# How a minibinder fits against a YCII-related domain

The starting design is a 92-residue minibinder that lays two helices against a mostly helical patch of its target, a bacterial YCII-related domain-containing protein. Every structure and outcome here is computed, and none has been confirmed by experiment.

Target sequence: MYYLLFYDYVEDILERRTPYRAEHLALAQAAHERGELLMVGALAEPVDGAVFIFKTESPEPIEAFVHNDPYVRHGLVTAWRIRPWTVVIGG

Starting binder: GLSRREVETQIEAIRAALKRYRKRLKEYAKDARENPRKAAAAFRTIAAIIRVLKRMLRQLPDSRERRRLYRALDKLLREVEKAAEENRRRRR

Here is the predicted structure of the unmutated complex.
Amino acid sequence: MYYLLFYDYVEDILERRTPYRAEHLALAQAAHERGELLMVGALAEPVDGAVFIFKTESPEPIEAFVHNDPYVRHGLVTAWRIRPWTVVIGG
Amino acid sequence: GLSRREVETQIEAIRAALKRYRKRLKEYAKDARENPRKAAAAFRTIAAIIRVLKRMLRQLPDSRERRRLYRALDKLLREVEKAAEENRRRRR
């Protein structure tokens, strides 16, 4: 099943992420190497969120990702949500 | 490439991550007897993250600080793997 994970970031995310970014990217890279996370990017103009594309059997691994993410643990993510996603092209 | 300050910032971020994962390993190992399936998943996740951190670190210019941190990550990875193996034997 495909899922979208949406993050909303704090206004000063680019400054505040610096001490956590290596761990955040490592968490994402590890999920990618397991085949769970297919793609992630930061929204641009402005940088106020991120979109993750997951392919998992259920939302549970995505919830675990969120709870382990230093961006979430340290209050850089103000809101997050997981939505099932029907892929028509590209899947 | 990365500037000297960007390299230093990455090393410090990885060092801070190492401290956090040492703490998490102790917490999961302490709770493993009560919830061994959750502990097993946590150990696999921590090990995978440490392996990525080691690779990220090796992409930085060589330095005493980089080598010391790499050895510390490697030591922690072995501790996680030992905890995971002990948990597997207990679970079976």
């Amino acid at each position: 099943m495909y899922y979208l994970l949406f993050y909303d970031y704090v206004e000063d995310i680019l400054e505040r992420r610096t001490p956590y970014r290596a761990e955040h990217l490592a968490l994402a890279q590890a999920a990618h190497e397991r085949g769970e996370l297919l793609m992630v990017g930061a929204l641009a103009e402005p940088v106020d969120g991120a979109v993750f594309i997951f392919k998992t059997e259920s939302p549970e691994p995505i919830e675990a990702f969120v709870h382990n993410d230093p961006y979430v643990r340290h209050g850089l993510v103000t809101a997050w949500r997981i939505r099932p996603w029907t892929v028509v092209i590209g899947g | 490439g990365l500037s000297r300050r960007e390299v230093e910032t990455q090393i410090e971020a990885i060092r801070a991550a190492l401290k956090r994962y040492r703490k998490r390993l102790k917490e999961y190992a302490k709770d493993a007897r009560e919830n061994p399936r959750k502990a097993a998943a946590a150990f696999r996740t921590i090990a995978a993250i440490i392996r990525v951190l080691k690779r990220m670190l090796r992409q930085l210019p060589d330095s005493r600080e980089r080598r010391r941190l790499y050895r510390a990550l490697d030591k922690l990875l072995r501790e996680v793997e030992k905890a995971a193996e002990e948990n597997r034997r207990r679970r079976r």

Binder helix 1 runs past target Thr18 and Pro19 and gathers Ala17, Arg20 and Tyr21 around target Glu23. Helix 2 covers target Ala22, Ala26, Leu27 and Ala30 with nonpolar side chains, and its Arg55 pairs with target Glu33. Each mutant is made from the running best, initially this design, and every replacement is in the binder.

## The helical face and the Pro19 loop

Q: Val52, on helix 2, rests against target Ala26, Gln29 and Ala30. Is Val52→Gln predicted to gain or lose affinity?

A: It is predicted to lose a great deal. The mutant cannot be placed reliably on the target. A longer, polar side chain probably suits this alanine-rich surface less than compact, nonpolar valine does.

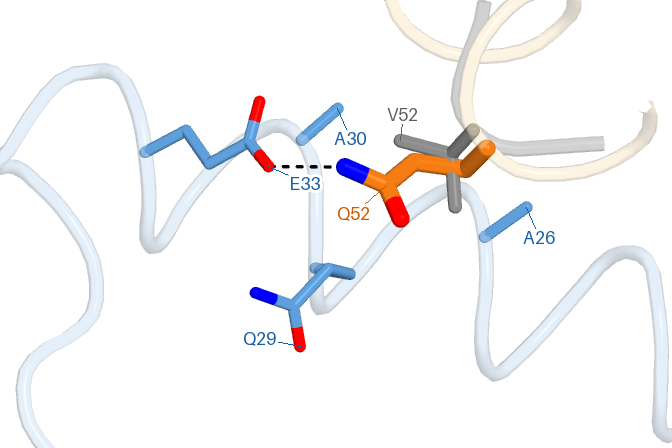
Val52→Gln, with the old side chain gray, the new one orange, and target Ala26, Gln29, Ala30 and Glu33 blue. Only one of the repeated predictions is pictured each time, with dashes for its possible hydrogen bonds; some don't hold up in repeat predictions, and the text doesn't count them.

Q: Arg20, on helix 1, forms a salt bridge with target Glu23. Is Arg20→Lys a gain, a loss or neutral for predicted binding?

A: A large loss, with no trustworthy pose. Lysine keeps the positive charge, so charge alone seems insufficient here.

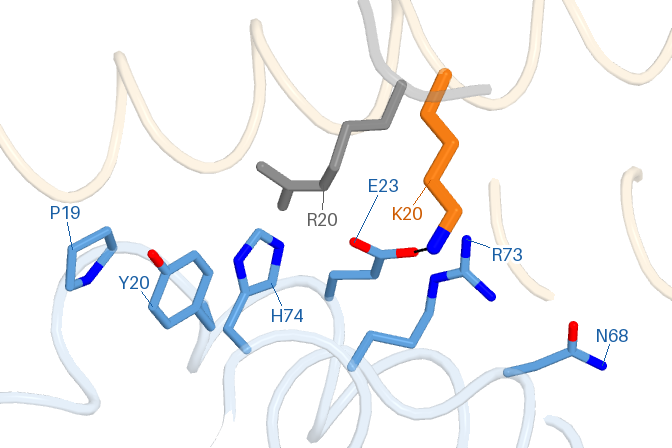
Arg20→Lys near target Pro19, Glu23 and Arg73.

Q: Ala13, on helix 1, sits against Pro19 in a target loop. What verdict describes the predicted effect of Ala13→Val?

A: Decline, and a steep one. The binder's position becomes uncertain, perhaps because branched valine needs more room than the loop allows.

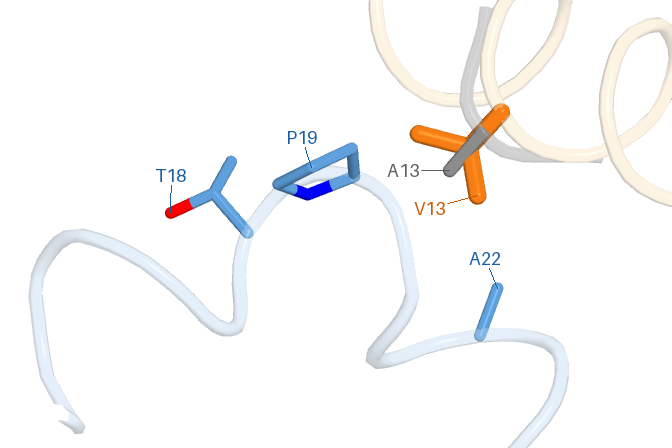
Ala13→Val beside target Thr18, Pro19 and Ala22.

Q: Arg55, on helix 2, makes a salt bridge to target Glu33. Is Arg55→Met likely to make the binder stickier?

A: No, it is predicted to be far less sticky, and no convincing complex emerges. Methionine is long but uncharged, so the missing charge pair is a likely cause.

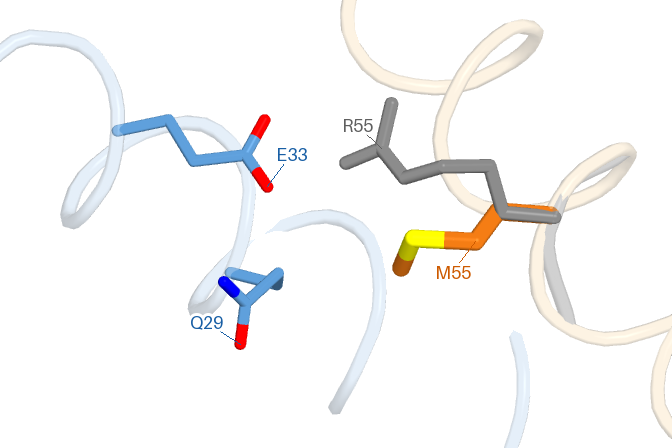
Arg55→Met, overlaid on the earlier pose, with target Gln29 and Glu33.

Q: What affinity change is expected from Ala13→Asp, which puts an acid where alanine meets target Pro19?

A: A large predicted decrease, again without a dependable pose. Aspartate adds bulk and a charge that is costly to shield from water, and either could hurt here.

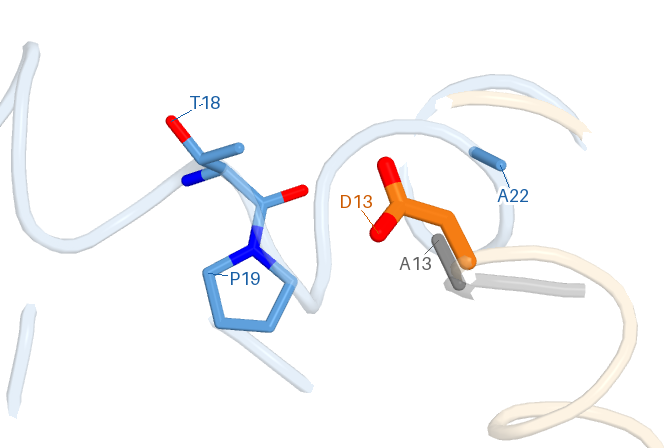
Ala13→Asp beside target Thr18, Pro19 and Ala22.

## Helix 1 around target Ala22 and Glu23

Q: Binder Ile14 only grazes target Ala22. Does Ile14→Leu gain or lose predicted affinity?

A: Neither, so the starting design remains the running best. Leucine settles against target Ala22 and Glu23, but binder Ala17 loses touch with Glu23, and binder Arg20 comes near the like-charged target Arg73. These and other shifts may cancel out.

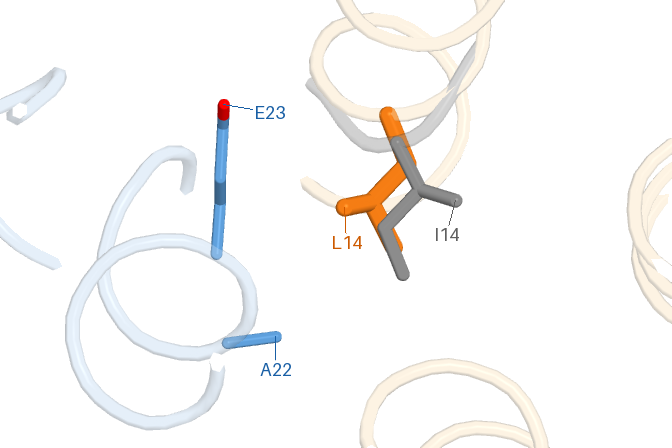
Ile14→Leu by target Ala22 and Glu23, with the old binder overlaid on the new pose.

Q: Arg20→Asn puts a short, neutral amide in place of the arginine paired with target Glu23. Gain, loss or neutral?

A: A predicted gain, and this mutant becomes the running best. Asn20 holds Glu23 through a hydrogen bond. It plausibly benefits from doing so without bringing a positive charge near target Arg73, as both arginine and lysine would.

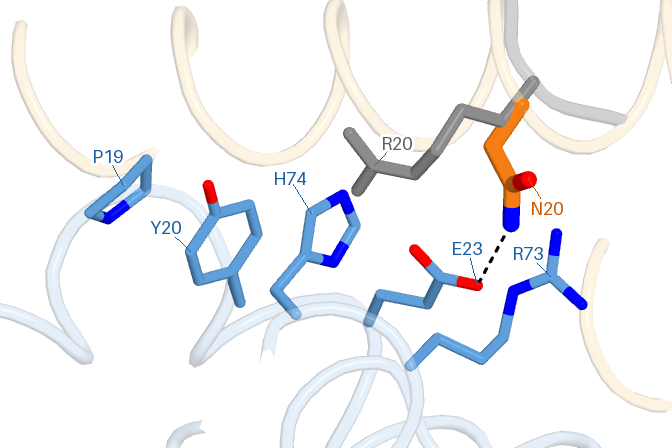
Arg20→Asn near target Tyr20, Glu23 and Arg73.

Q: What does Ala13→Glu, at the contact with target Pro19, do to predicted binding?

A: Decline, by a wide margin. Glutamate lies against target Thr18, Arg21 and Ala22, while binder Ala16 takes over at Pro19. New contacts evidently do not ensure a better fit. With valine and aspartate also faring badly, position 13 seems to need a small side chain.

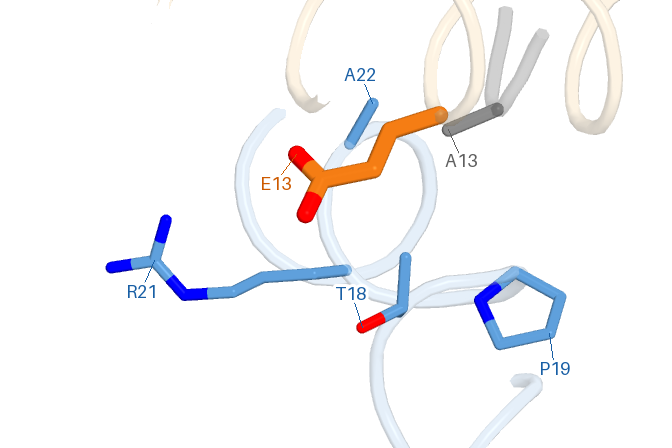
Ala13→Glu among target Thr18, Pro19, Arg21 and Ala22.

## Helix 2 over target Leu27 and Ala30

Q: Binder Ala48 brushes target Ala30, and binder Ile49 leans on target Leu27. Is Ala48→Gly/Ile49→Thr likely to be stickier?

A: Yes, it is predicted to be stickier, and both replacements carry forward. Thr49 touches target Ala26 as well as Leu27, while Gly48 skims Ala30 and Arg34. Binder Arg24 and Arg44 now lie against target Arg73 and Arg34, respectively, and Asn20 loses its hydrogen bond. Smaller side chains may let helix 2 seat more comfortably, but neither replacement can be credited alone.

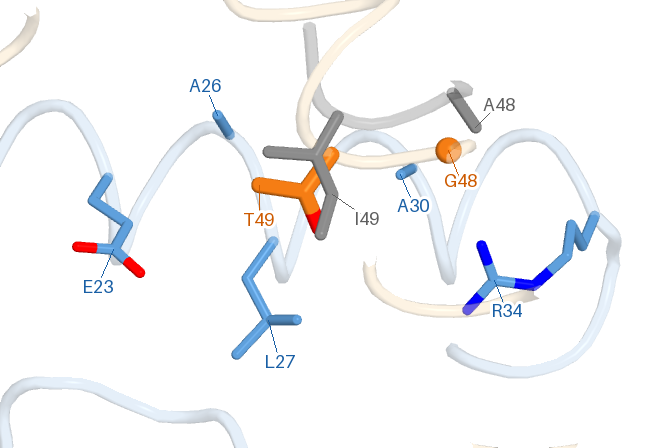
Ala48→Gly/Ile49→Thr facing target Ala26, Leu27, Ala30 and Arg34.

## The polar rim: target Asn68, Glu33 and Glu23

Q: On helix 1, Arg24 now makes a salt bridge to target Glu23, hydrogen-bonds to Asn68, and rests against Asn68 and the like-charged Arg73. What affinity change is expected from Arg24→Tyr?

A: A predicted decrease. Tyrosine touches and hydrogen-bonds to target Arg73 but gives up Glu23 and Asn68. Those links seem to matter more than relief from charge repulsion.

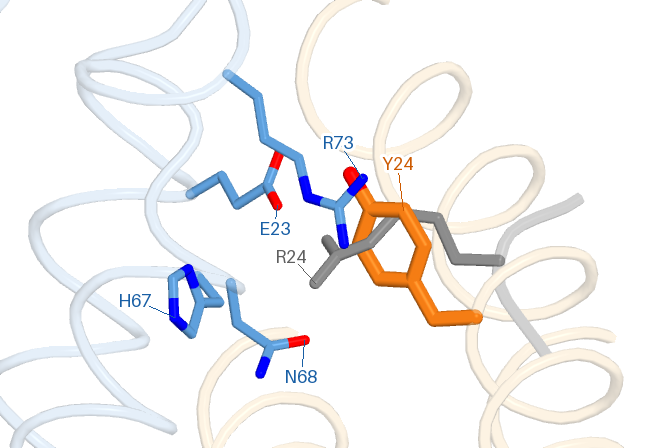
Arg24→Tyr near target Glu23, Asn68 and Arg73.

Q: Tyr28, farther along helix 1, makes only glancing contact with target Asn68. Does Tyr28→Asp gain or lose predicted affinity?

A: It gains, giving a new running best. Asp28 has no lasting contact with the target, so direct contacts do not explain the result. Elsewhere, binder Asn20 recovers its hydrogen bond to target Glu23, and binder Arg24 and Arg44 come away from the target's arginines. An acid might help indirectly by tempering the binder's strong positive charge.

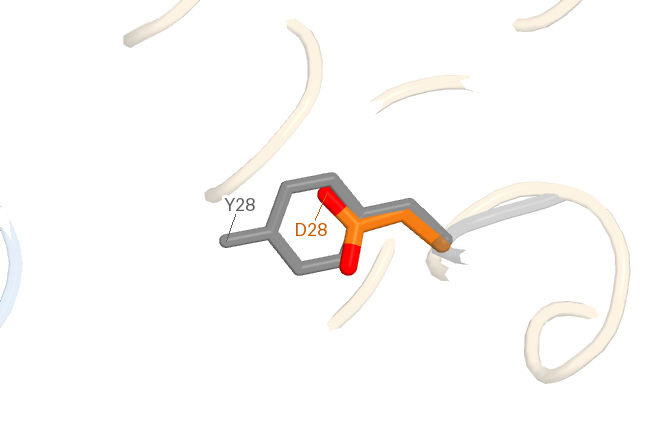
Tyr28→Asp, with the old binder overlaid on the new pose.

Q: Binder Arg55 still pairs with target Glu33. On this running best, is Arg55→Met a gain, a loss or neutral?

A: A large predicted loss. Methionine finds no stable partner on the target. The same result in two backgrounds strengthens the inference that this salt bridge matters.

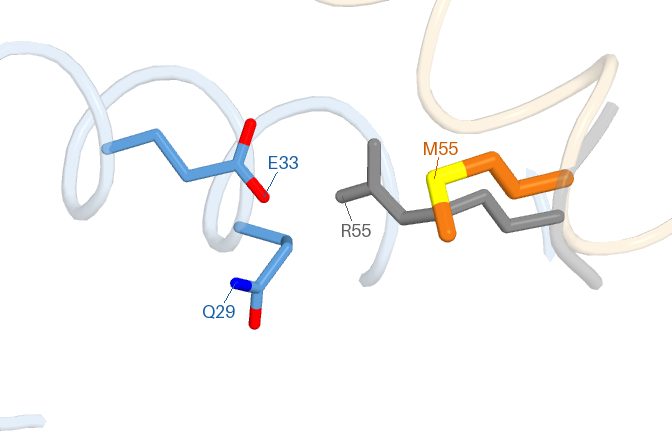
Arg55→Met beside target Gln29 and Glu33.

Q: Binder Arg24 now just hydrogen-bonds to target Asn68, while Ala41, on helix 2, has no consistent target contact. Which word sums up the prediction for Arg24→Tyr/Ala41→Met?

A: Decline, and a large one. Tyr24 rests against target Asn68 and Arg73, hydrogen-bonding to the latter, and Met41 reaches target Pro61. Binder Arg44 pairs with target Glu36 but also meets the like-charged Arg34. This mutant alone cannot show which replacement is responsible.

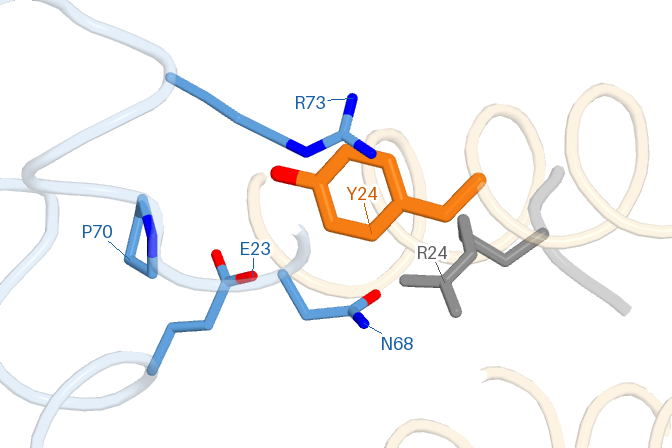
The Arg24→Tyr replacement near target Glu23, Asn68, Pro70 and Arg73.

Q: Is Ala41→Met by itself, at a position without a regular target partner, likely to make the binder stickier?

A: No, predicted binding is about the same, and alanine stays. Met41 makes no persistent contact, though binder Arg44 again meets target Arg34. That points to tyrosine as the trouble in the double mutant.

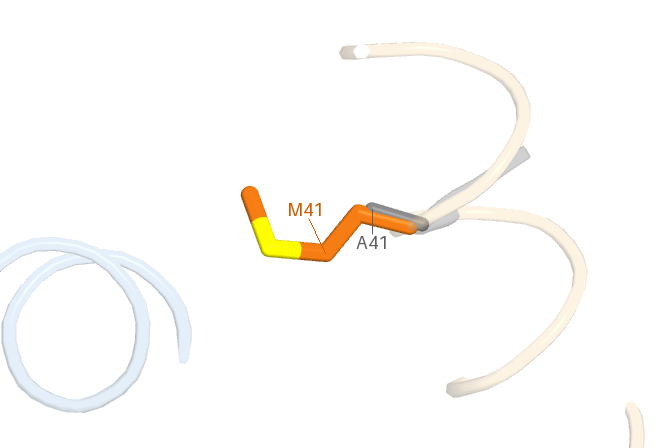
Ala41→Met, with no target residue close enough to draw.

Q: What affinity change is expected from Arg24→Tyr alone, replacing the arginine that hydrogen-bonds to target Asn68?

A: A large predicted decrease, so this replacement is enough to do the damage. Tyrosine again touches and hydrogen-bonds to target Arg73, while binder Thr45 and Thr49 pick up target Asn68 and Leu27. Every Tyr24 mutant lacks this position's hydrogen bond to Asn68, a plausible common cause.

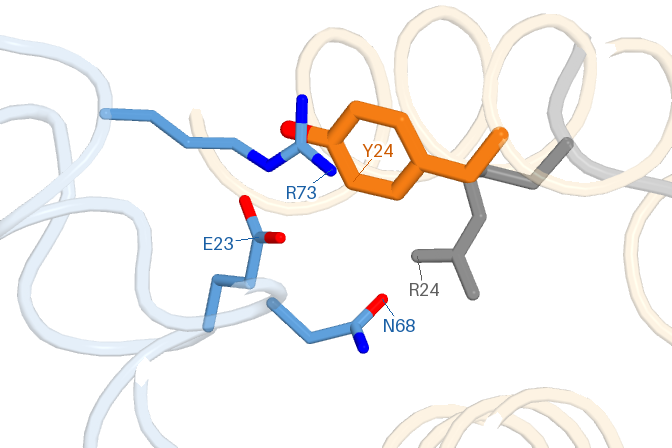
Arg24→Tyr with target Glu23, Asn68 and Arg73.

Q: Binder Asn20 hydrogen-bonds to target Glu23. Does Asn20→Arg, restoring the starting residue, gain or lose predicted affinity?

A: It loses heavily, and asparagine stays. Arginine re-forms the salt bridge and also lies against target Tyr20. As with lysine, a long, positive side chain seems a poorer match for this site, possibly because target Arg73 is nearby.

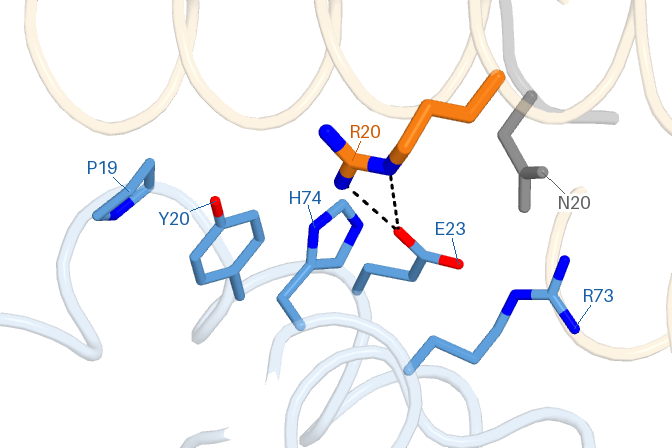
Asn20→Arg near target Tyr20, Glu23 and Arg73.

## The whole interface

The overall best design carries Arg20→Asn/Tyr28→Asp/Ala48→Gly/Ile49→Thr. It is predicted to bind far better than the start, and its interface is modelled with confidence.

Final binder: GLSRREVETQIEAIRAALKNYRKRLKEDAKDARENPRKAAAAFRTIAGTIRVLKRMLRQLPDSRERRRLYRALDKLLREVEKAAEENRRRRR

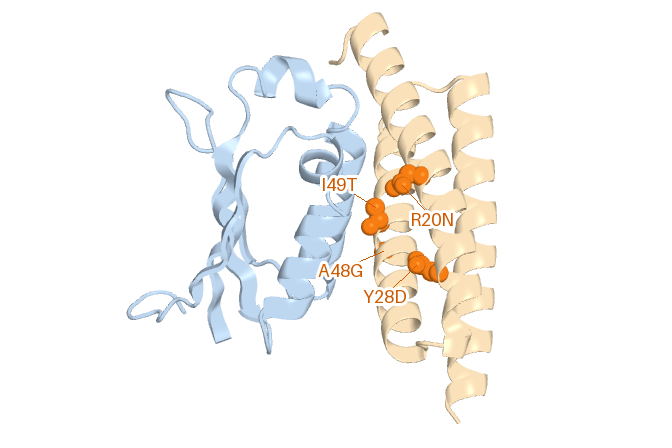
The final complex, with the target pale blue, the binder pale orange and side chains that differ from the start as orange spheres.

So what does this target want? On binder helix 1, the predictions favor a small alanine at 13 against target Pro19, a neutral asparagine at 20 for target Glu23, and arginine at 24 for target Asn68. Binder Thr9, Ala17 and Tyr21 complete that face, though no mutant tests them. Aspartate is preferred to tyrosine at 28, apparently for indirect reasons.

On helix 2, they favor compact, nonpolar valine at 52 over target Ala26 and Ala30, flanked by the untested binder Leu53 and Met56. They also favor arginine at 55 for target Glu33, and the smaller pairing of Gly48 with Thr49.

The choices to avoid, by these predictions, are larger or acidic residues at 13, long positive side chains at 20, tyrosine at 24, polar glutamine at 52 and uncharged methionine at 55.